# Side-chain preferences at the interface of a minibinder and a four-helix bundle

The target is a four-helix bundle protein from a Myxococcales bacterium: MTTYELTVDMVRAMRPVLERIARQDPDLARQLRRAAASVPLNVAEGLPSRGRNRGAHLQRALGSARECVACLDVAGALGYASETLVADARARVDRCCAALWCLVHRPRW

The starting design is a 75-residue minibinder: SKVKGFEKYLEKPFELMKEKEGKNFDEDAFDQLYSGLQVVGSDVKEELETEEEKKELKKALKDFRKRKKKEVRSQ

The two are predicted to dock like this:
Amino acid sequence: MTTYELTVDMVRAMRPVLERIARQDPDLARQLRRAAASVPLNVAEGLPSRGRNRGAHLQRALGSARECVACLDVAGALGYASETLVADARARVDRCCAALWCLVHRPRW
Amino acid sequence: SKVKGFEKYLEKPFELMKEKEGKNFDEDAFDQLYSGLQVVGSDVKEELETEEEKKELKKALKDFRKRKKKEVRSQ
């Protein structure tokens, strides 16, 4: 499995929590959906690139993943979805954040 | 070797998550987080030139996982 595929899997895993958030707060759901989709799109551009363009796309991917965490934290705090549903989605985003952090900060070989 | 310094980039994400989650960072959370770093290992492996370097990377990932899982169990 590639990092790109990992991030697409994260977006797929968002479906249940997005549906629950959208029922109560369509604006937060739109924000989460946009941030989640941005992650694989920037990975697709960044991973095959080199230099500054690669770094810029991977940084945007990481930033968008962190925005997903924030959206999920807000959804949990406001009670839009169950603790279990939020935690499951959050775990999928967290592993993407870890992967992207590593890719952003390591030196290329 | 190119791989020698790599584990510090694996360590930081776990350190950040432990700080954030505290005691809630259990073995299941660790396994989930590690699965993301394992995927990075697969992606960066293609930058290595020799089979010896690729084996070194694989071992570093396995040793890192074993060491960190013990740390999580003992908290």

The site brings together the target's N-terminal residues, M1, T2, T3 and L6, and its last helix and tail, from R90 to W109. The target's A98, A99, C102 and L103 form a largely nonpolar surface, bordered by the longer side chains of R95, W101, H105 and R106.

In the starting design, binder helix 1 lays F6, Y9 and P13 along the target's last helix and tail. Binder helix 2 sets V40 on the nonpolar surface, directs V39 and D43 toward the target's N-terminus, and reaches the tail with V44 and E47.

All structures and binding effects described here are predicted by computation, and none has been measured in the laboratory. Each mutant is compared with its parent, the best design at that point, and every mutation is in the binder.

## The edges and centre of the site

The E21Y mutant is about level with the parent by the score and is not kept. Glutamate 21, in helix 1, forms a salt bridge with target R90, whereas tyrosine hydrogen-bonds to target D94. Binder K20 also pairs with D94, while binder L33 loses contact with target A98. The old and new polar arrangements appear to be of similar value.

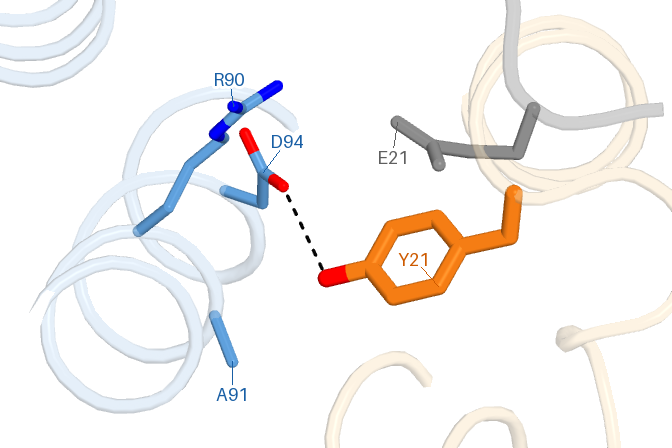
E21Y beside target R90, A91 and D94, with the old side chain in gray, the new one in orange and target residues in blue. Throughout, dashed lines are the polar contacts of just the one model drawn; the text follows the consensus of the predictions, so the two can differ.

L48I gives a far poorer predicted binder. Both isomers rest against target W109 from the loop after helix 2, so the local contact does not explain the decline. Elsewhere, binder S42 gains a hydrogen bond to the backbone of target M1, but binder F6, E21 and Q32 lose their respective contacts with target C102, R90 and A91.

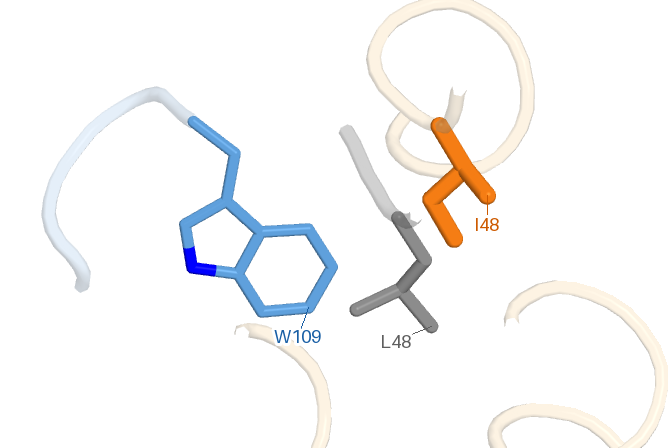
L48I next to target W109.

By the score, V40I is far inferior to the parent. Valine sits against target A99, C102 and L103; isoleucine gives up A99 and reaches R106. The binder shifts, losing the backbone hydrogen bond from its K2 to target W109 and the contact between its P13 and target W101. An extra carbon at this central position may be more than the parent's arrangement can accommodate.

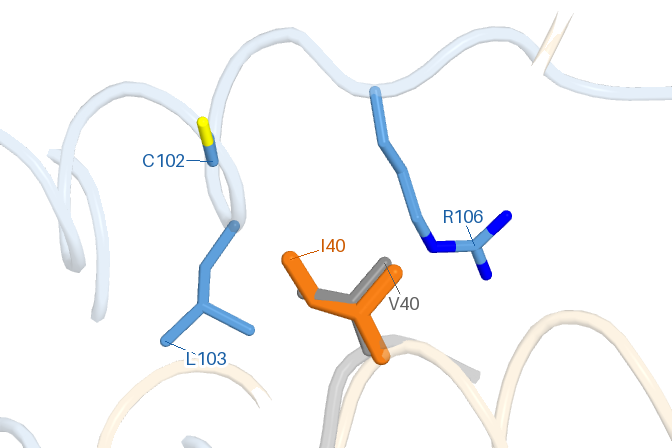
V40I with target C102, L103 and R106, the old binder superimposed on the new pose.

L57F, in helix 3, also makes a much poorer predicted binder. Leucine only grazes target W109, and phenylalanine has no consistent target contact. The binder repositions, with its Y9 moving onto W109 as its K2 leaves that residue and its F6 leaves target C102. The larger ring may act indirectly, by disturbing how the binder's own helices fit together.

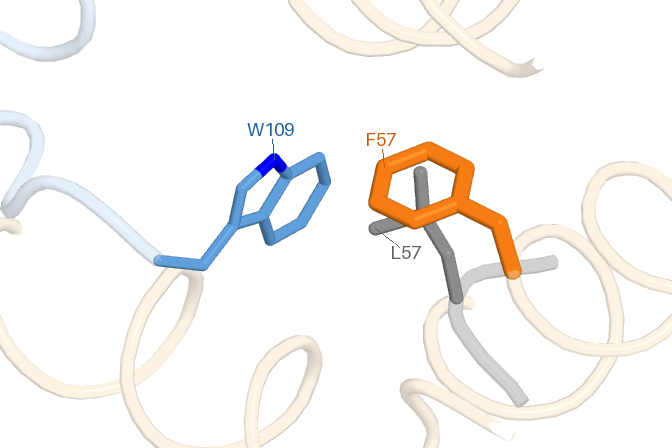
L57F and target W109.

The G36S mutant is superior by the score and becomes the parent. Glycine lies at the limit of contact with target L6, R95 and A99, whereas serine settles against R95. That arginine also gains a contact with binder M17 and a hydrogen bond with binder Q32. Binder K20 pairs with target D94, although binder E21 loses target R90 and binder L33 draws back from target A98. Serine plausibly helps by filling a small gap and making helix 2 less flexible.

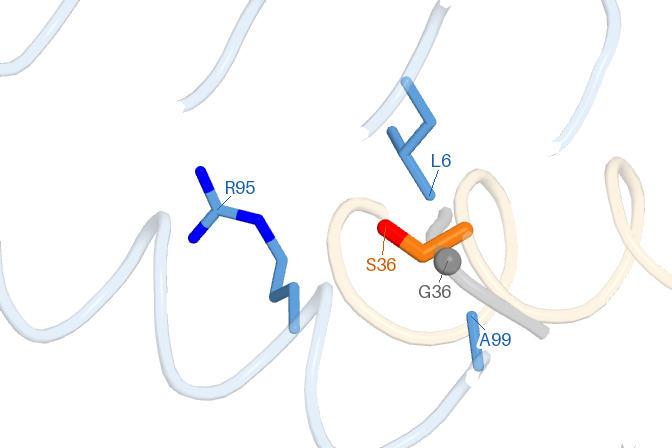
G36S among target L6, R95 and A99.

## The target's termini and last helix

On the S36 background, L57I is an essentially equivalent predicted binder and is not retained. Both side chains touch target W109. The binding geometry changes: binder Y9 gains target W101 and a hydrogen bond to the backbone of target C102, while binder F6 trades target C102 and W109 for P107. These exchanges seem to cancel, and position 57 may accept an aliphatic residue more readily than a ring.

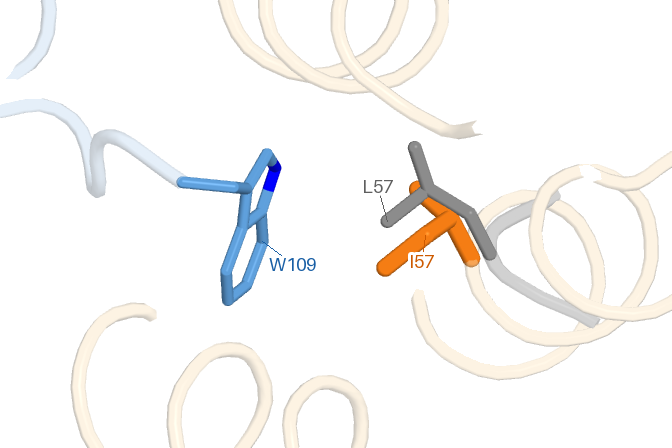
L57I near target W109, with the old binder overlaid on the new pose.

D43T is far inferior by the score. Aspartate lies against target T2 and T3 and hydrogen-bonds to both the backbone and the side chain of T3. Threonine loses these interactions and touches target L103 instead. A carboxylate is well suited to accepting hydrogen bonds from an exposed amide and a hydroxyl at the start of a helix, a role that the shorter, neutral threonine apparently cannot fill.

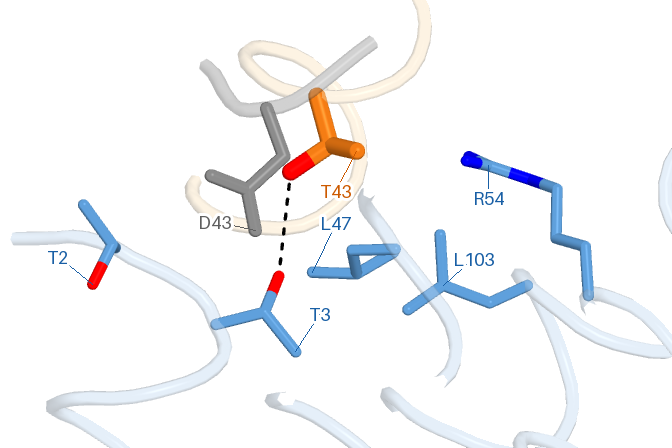
D43T with target T2, T3, L47, R54 and L103.

The L33I mutation yields a poorer predicted binder. Leucine brushes target R95 and A98, while isoleucine keeps no stable contact with the target. Despite some gains elsewhere, binder F6 parts from target C102 and binder L57 from target W109. So little is lost locally that the cause may be indirect, perhaps the poorer fit of a β-branched residue at this point in helix 2.

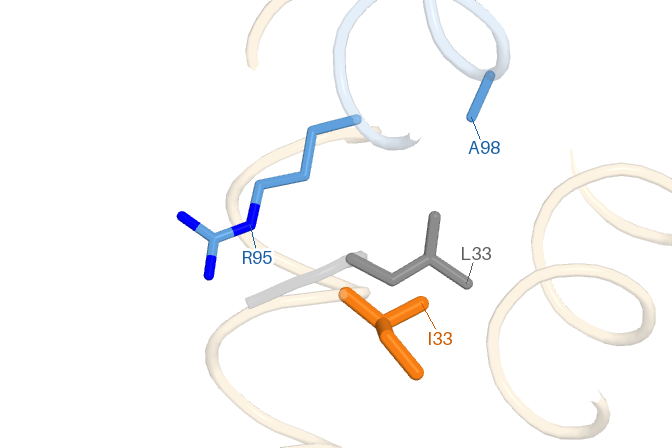
L33I opposite target R95 and A98.

P13M produces a better predicted binder and is carried forward with G36S. Proline contacts target A98 and W101; methionine spans target W101, C102 and H105. As the binder shifts, its Y9 hydrogen-bonds to the C102 backbone and meets target W109, and its L16 reaches H105. Binder K2 releases W109, and binder F6 leaves C102. The gain may come from a flexible, nonpolar side chain adapting to the aromatic rings, from restoring the backbone NH that proline lacks, or from both.

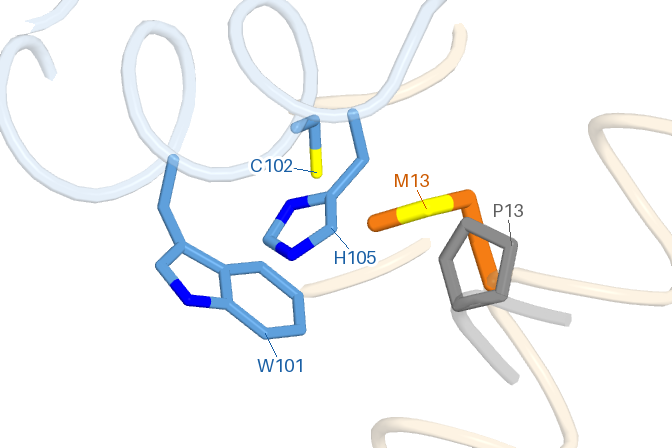
P13M against target W101, C102 and H105, the old binder superimposed on the new pose.

## Around W101, the basic tail and the N-terminus of the target

Against this doubly mutated parent, M17Y is about equal by the score and is set aside. Methionine and tyrosine both lean on target W101, and binder K20 joins them in the mutant. An aromatic partner for the tryptophan seems to offer no more than methionine already provides.

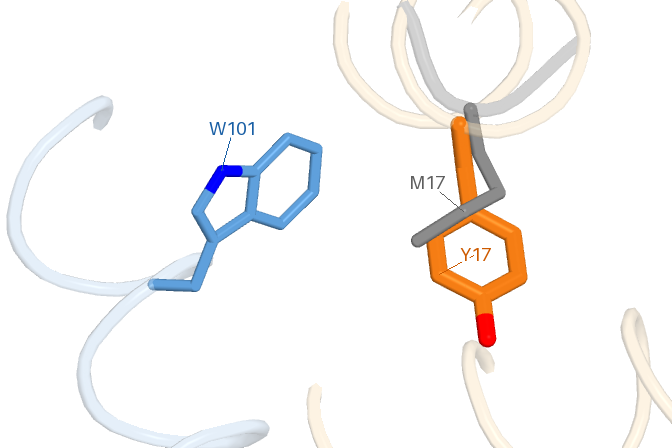
M17Y beside target W101.

E47I is inferior to the parent by the score. Glutamate forms salt bridges with target R106 and R108, whereas isoleucine merely skims target W109. Binder V40 and V44 also lose contact with R106. This suggests that the acid both complements the tail's positive charge and holds R106 where the valines can reach it.

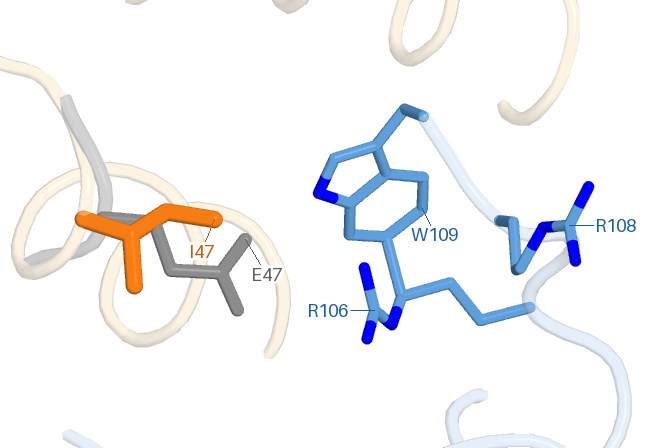
E47I with target R106, R108 and W109.

The V39I mutant is neither a better nor a poorer predicted binder, so valine stays. Either residue contacts target T2, T3, L6 and A99, and the rest of the interface is unchanged. The substitution that is costly at position 40 in the starting design is tolerated here, though it reaches no new partner.

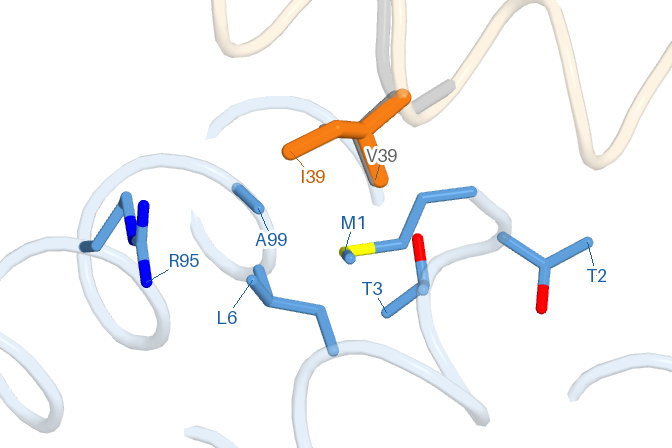
V39I among target M1, T2, T3, L6, R95 and A99.

With D43L, the design becomes a far poorer predicted binder. Leucine cannot make aspartate's hydrogen bonds to target T3 and, like threonine, contacts target L103. Nearby, binder V39 loses target T2 and L6. Since leucine roughly resembles aspartate in shape, the result points to a need for the carboxylate itself.

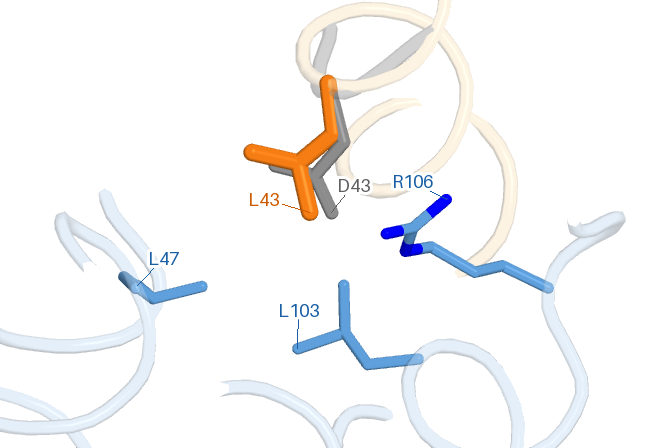
D43L with target L47, L103 and R106, the old binder overlaid on the new pose.

V44M leaves the design comparable by the score, and the parent stands. Valine nestles against target R106 and W109, while methionine makes only marginal contact with R106. Binder F6 gains a contact with that arginine, which may offset the loss.

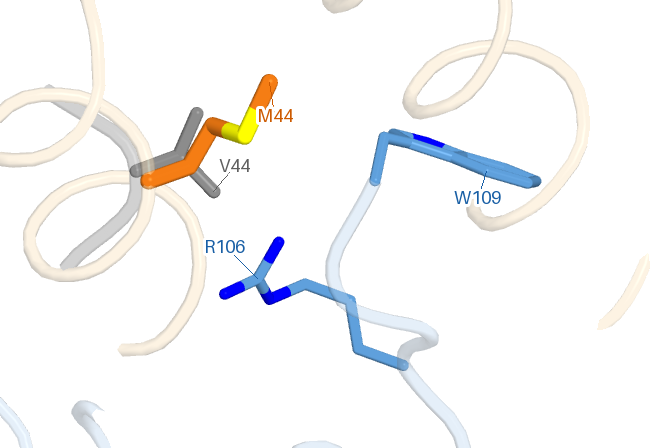
V44M next to target R106 and W109.

The D43A mutant is greatly inferior by the score. Alanine loses the hydrogen bonds to target T3 and scarcely reaches target R106. Binder V39 separates from target T2, and binder S42 no longer bonds to the backbone of target M1. New contacts with the target's tail do not compensate. Because a small residue suffers along with threonine and leucine, the missing bonds to T3 are a likelier common cause than crowding.

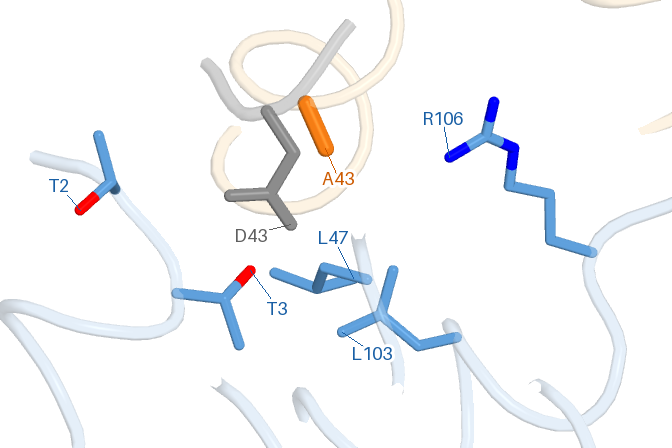
D43A with target T2, T3, L47, L103 and R106.

## Helix 1 and the target's tryptophans

K20R is a similar predicted binder to the parent and is not adopted. Lysine only just reaches target W101, whereas arginine lies against it, as guanidinium groups often do with aromatic rings. Binder M17 loses its own contact with W101, however, so one partner seems simply to replace another.

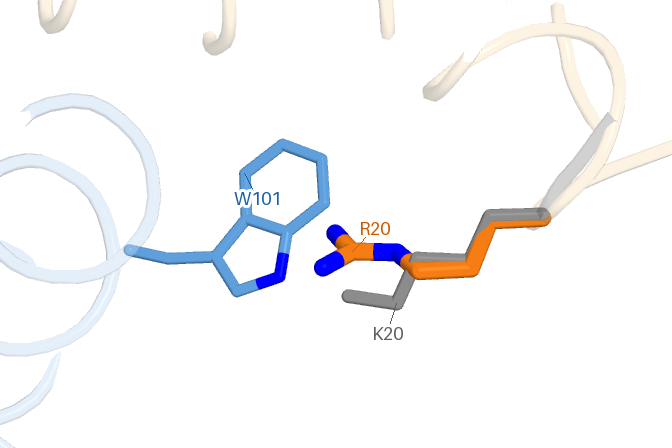
K20R beside target W101.

By the score, M17F is on a par with the parent, which keeps its methionine. Phenylalanine preserves the contact with target W101, and binder K20 again comes to rest on that ring. As with tyrosine, an aromatic side chain here brings no evident advantage.

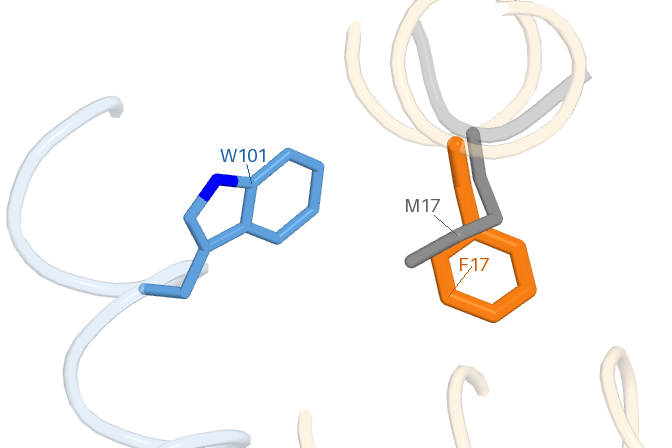
M17F against target W101.

G5Y makes little difference by the score and is not carried forward. Glycine hardly meets target W109, while tyrosine makes full contact. Binder K2 also touches W109 and binder E47 hydrogen-bonds to it, but binder Y9 loses its place there. Contacts around the tryptophan appear to be redistributed without net benefit.

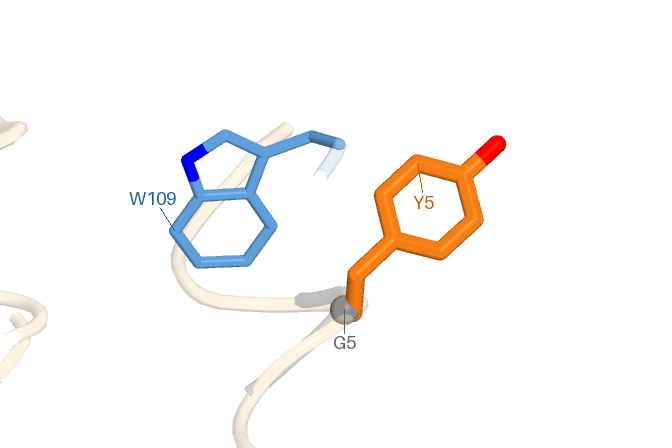
G5Y next to target W109.

## The interface as a whole

The best design carries G36S and P13M. It is far superior to the starting design by the score, and its interface is predicted with confidence.

Its sequence is: SKVKGFEKYLEKMFELMKEKEGKNFDEDAFDQLYSSLQVVGSDVKEELETEEEKKELKKALKDFRKRKKKEVRSQ

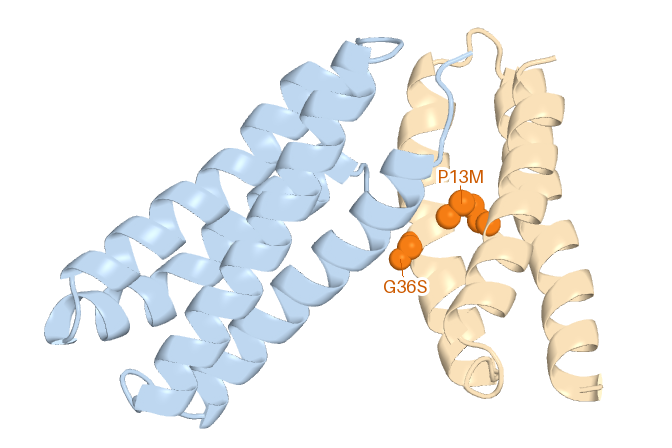
The final complex, with the target in pale blue, the binder in pale orange and the side chains introduced by P13M and G36S as orange spheres.

The predictions favor a binder whose helix 2 has a compact, largely nonpolar middle followed by acidic anchors. The clearest preference is for aspartate at binder position 43, hydrogen-bonded to target T3. Glutamate is favored at 47, opposite target R106 and R108. Valine suits position 40, against target C102 and L103, and serine is preferred to glycine at 36. On helix 1, the predictions favor methionine over proline at 13, where it covers target W101, C102 and H105, accompanied by a hydrogen bond from binder Y9 to the C102 backbone.

Binder positions 5, 17, 20, 21, 39 and 44 accept the larger side chains tried, with no predicted gain. The changes to avoid are removing the acid at 43 or 47, introducing isoleucine at 33, 40 or 48, and placing phenylalanine at 57. Even a conservative exchange between hydrophobic residues can carry a large predicted cost against this target.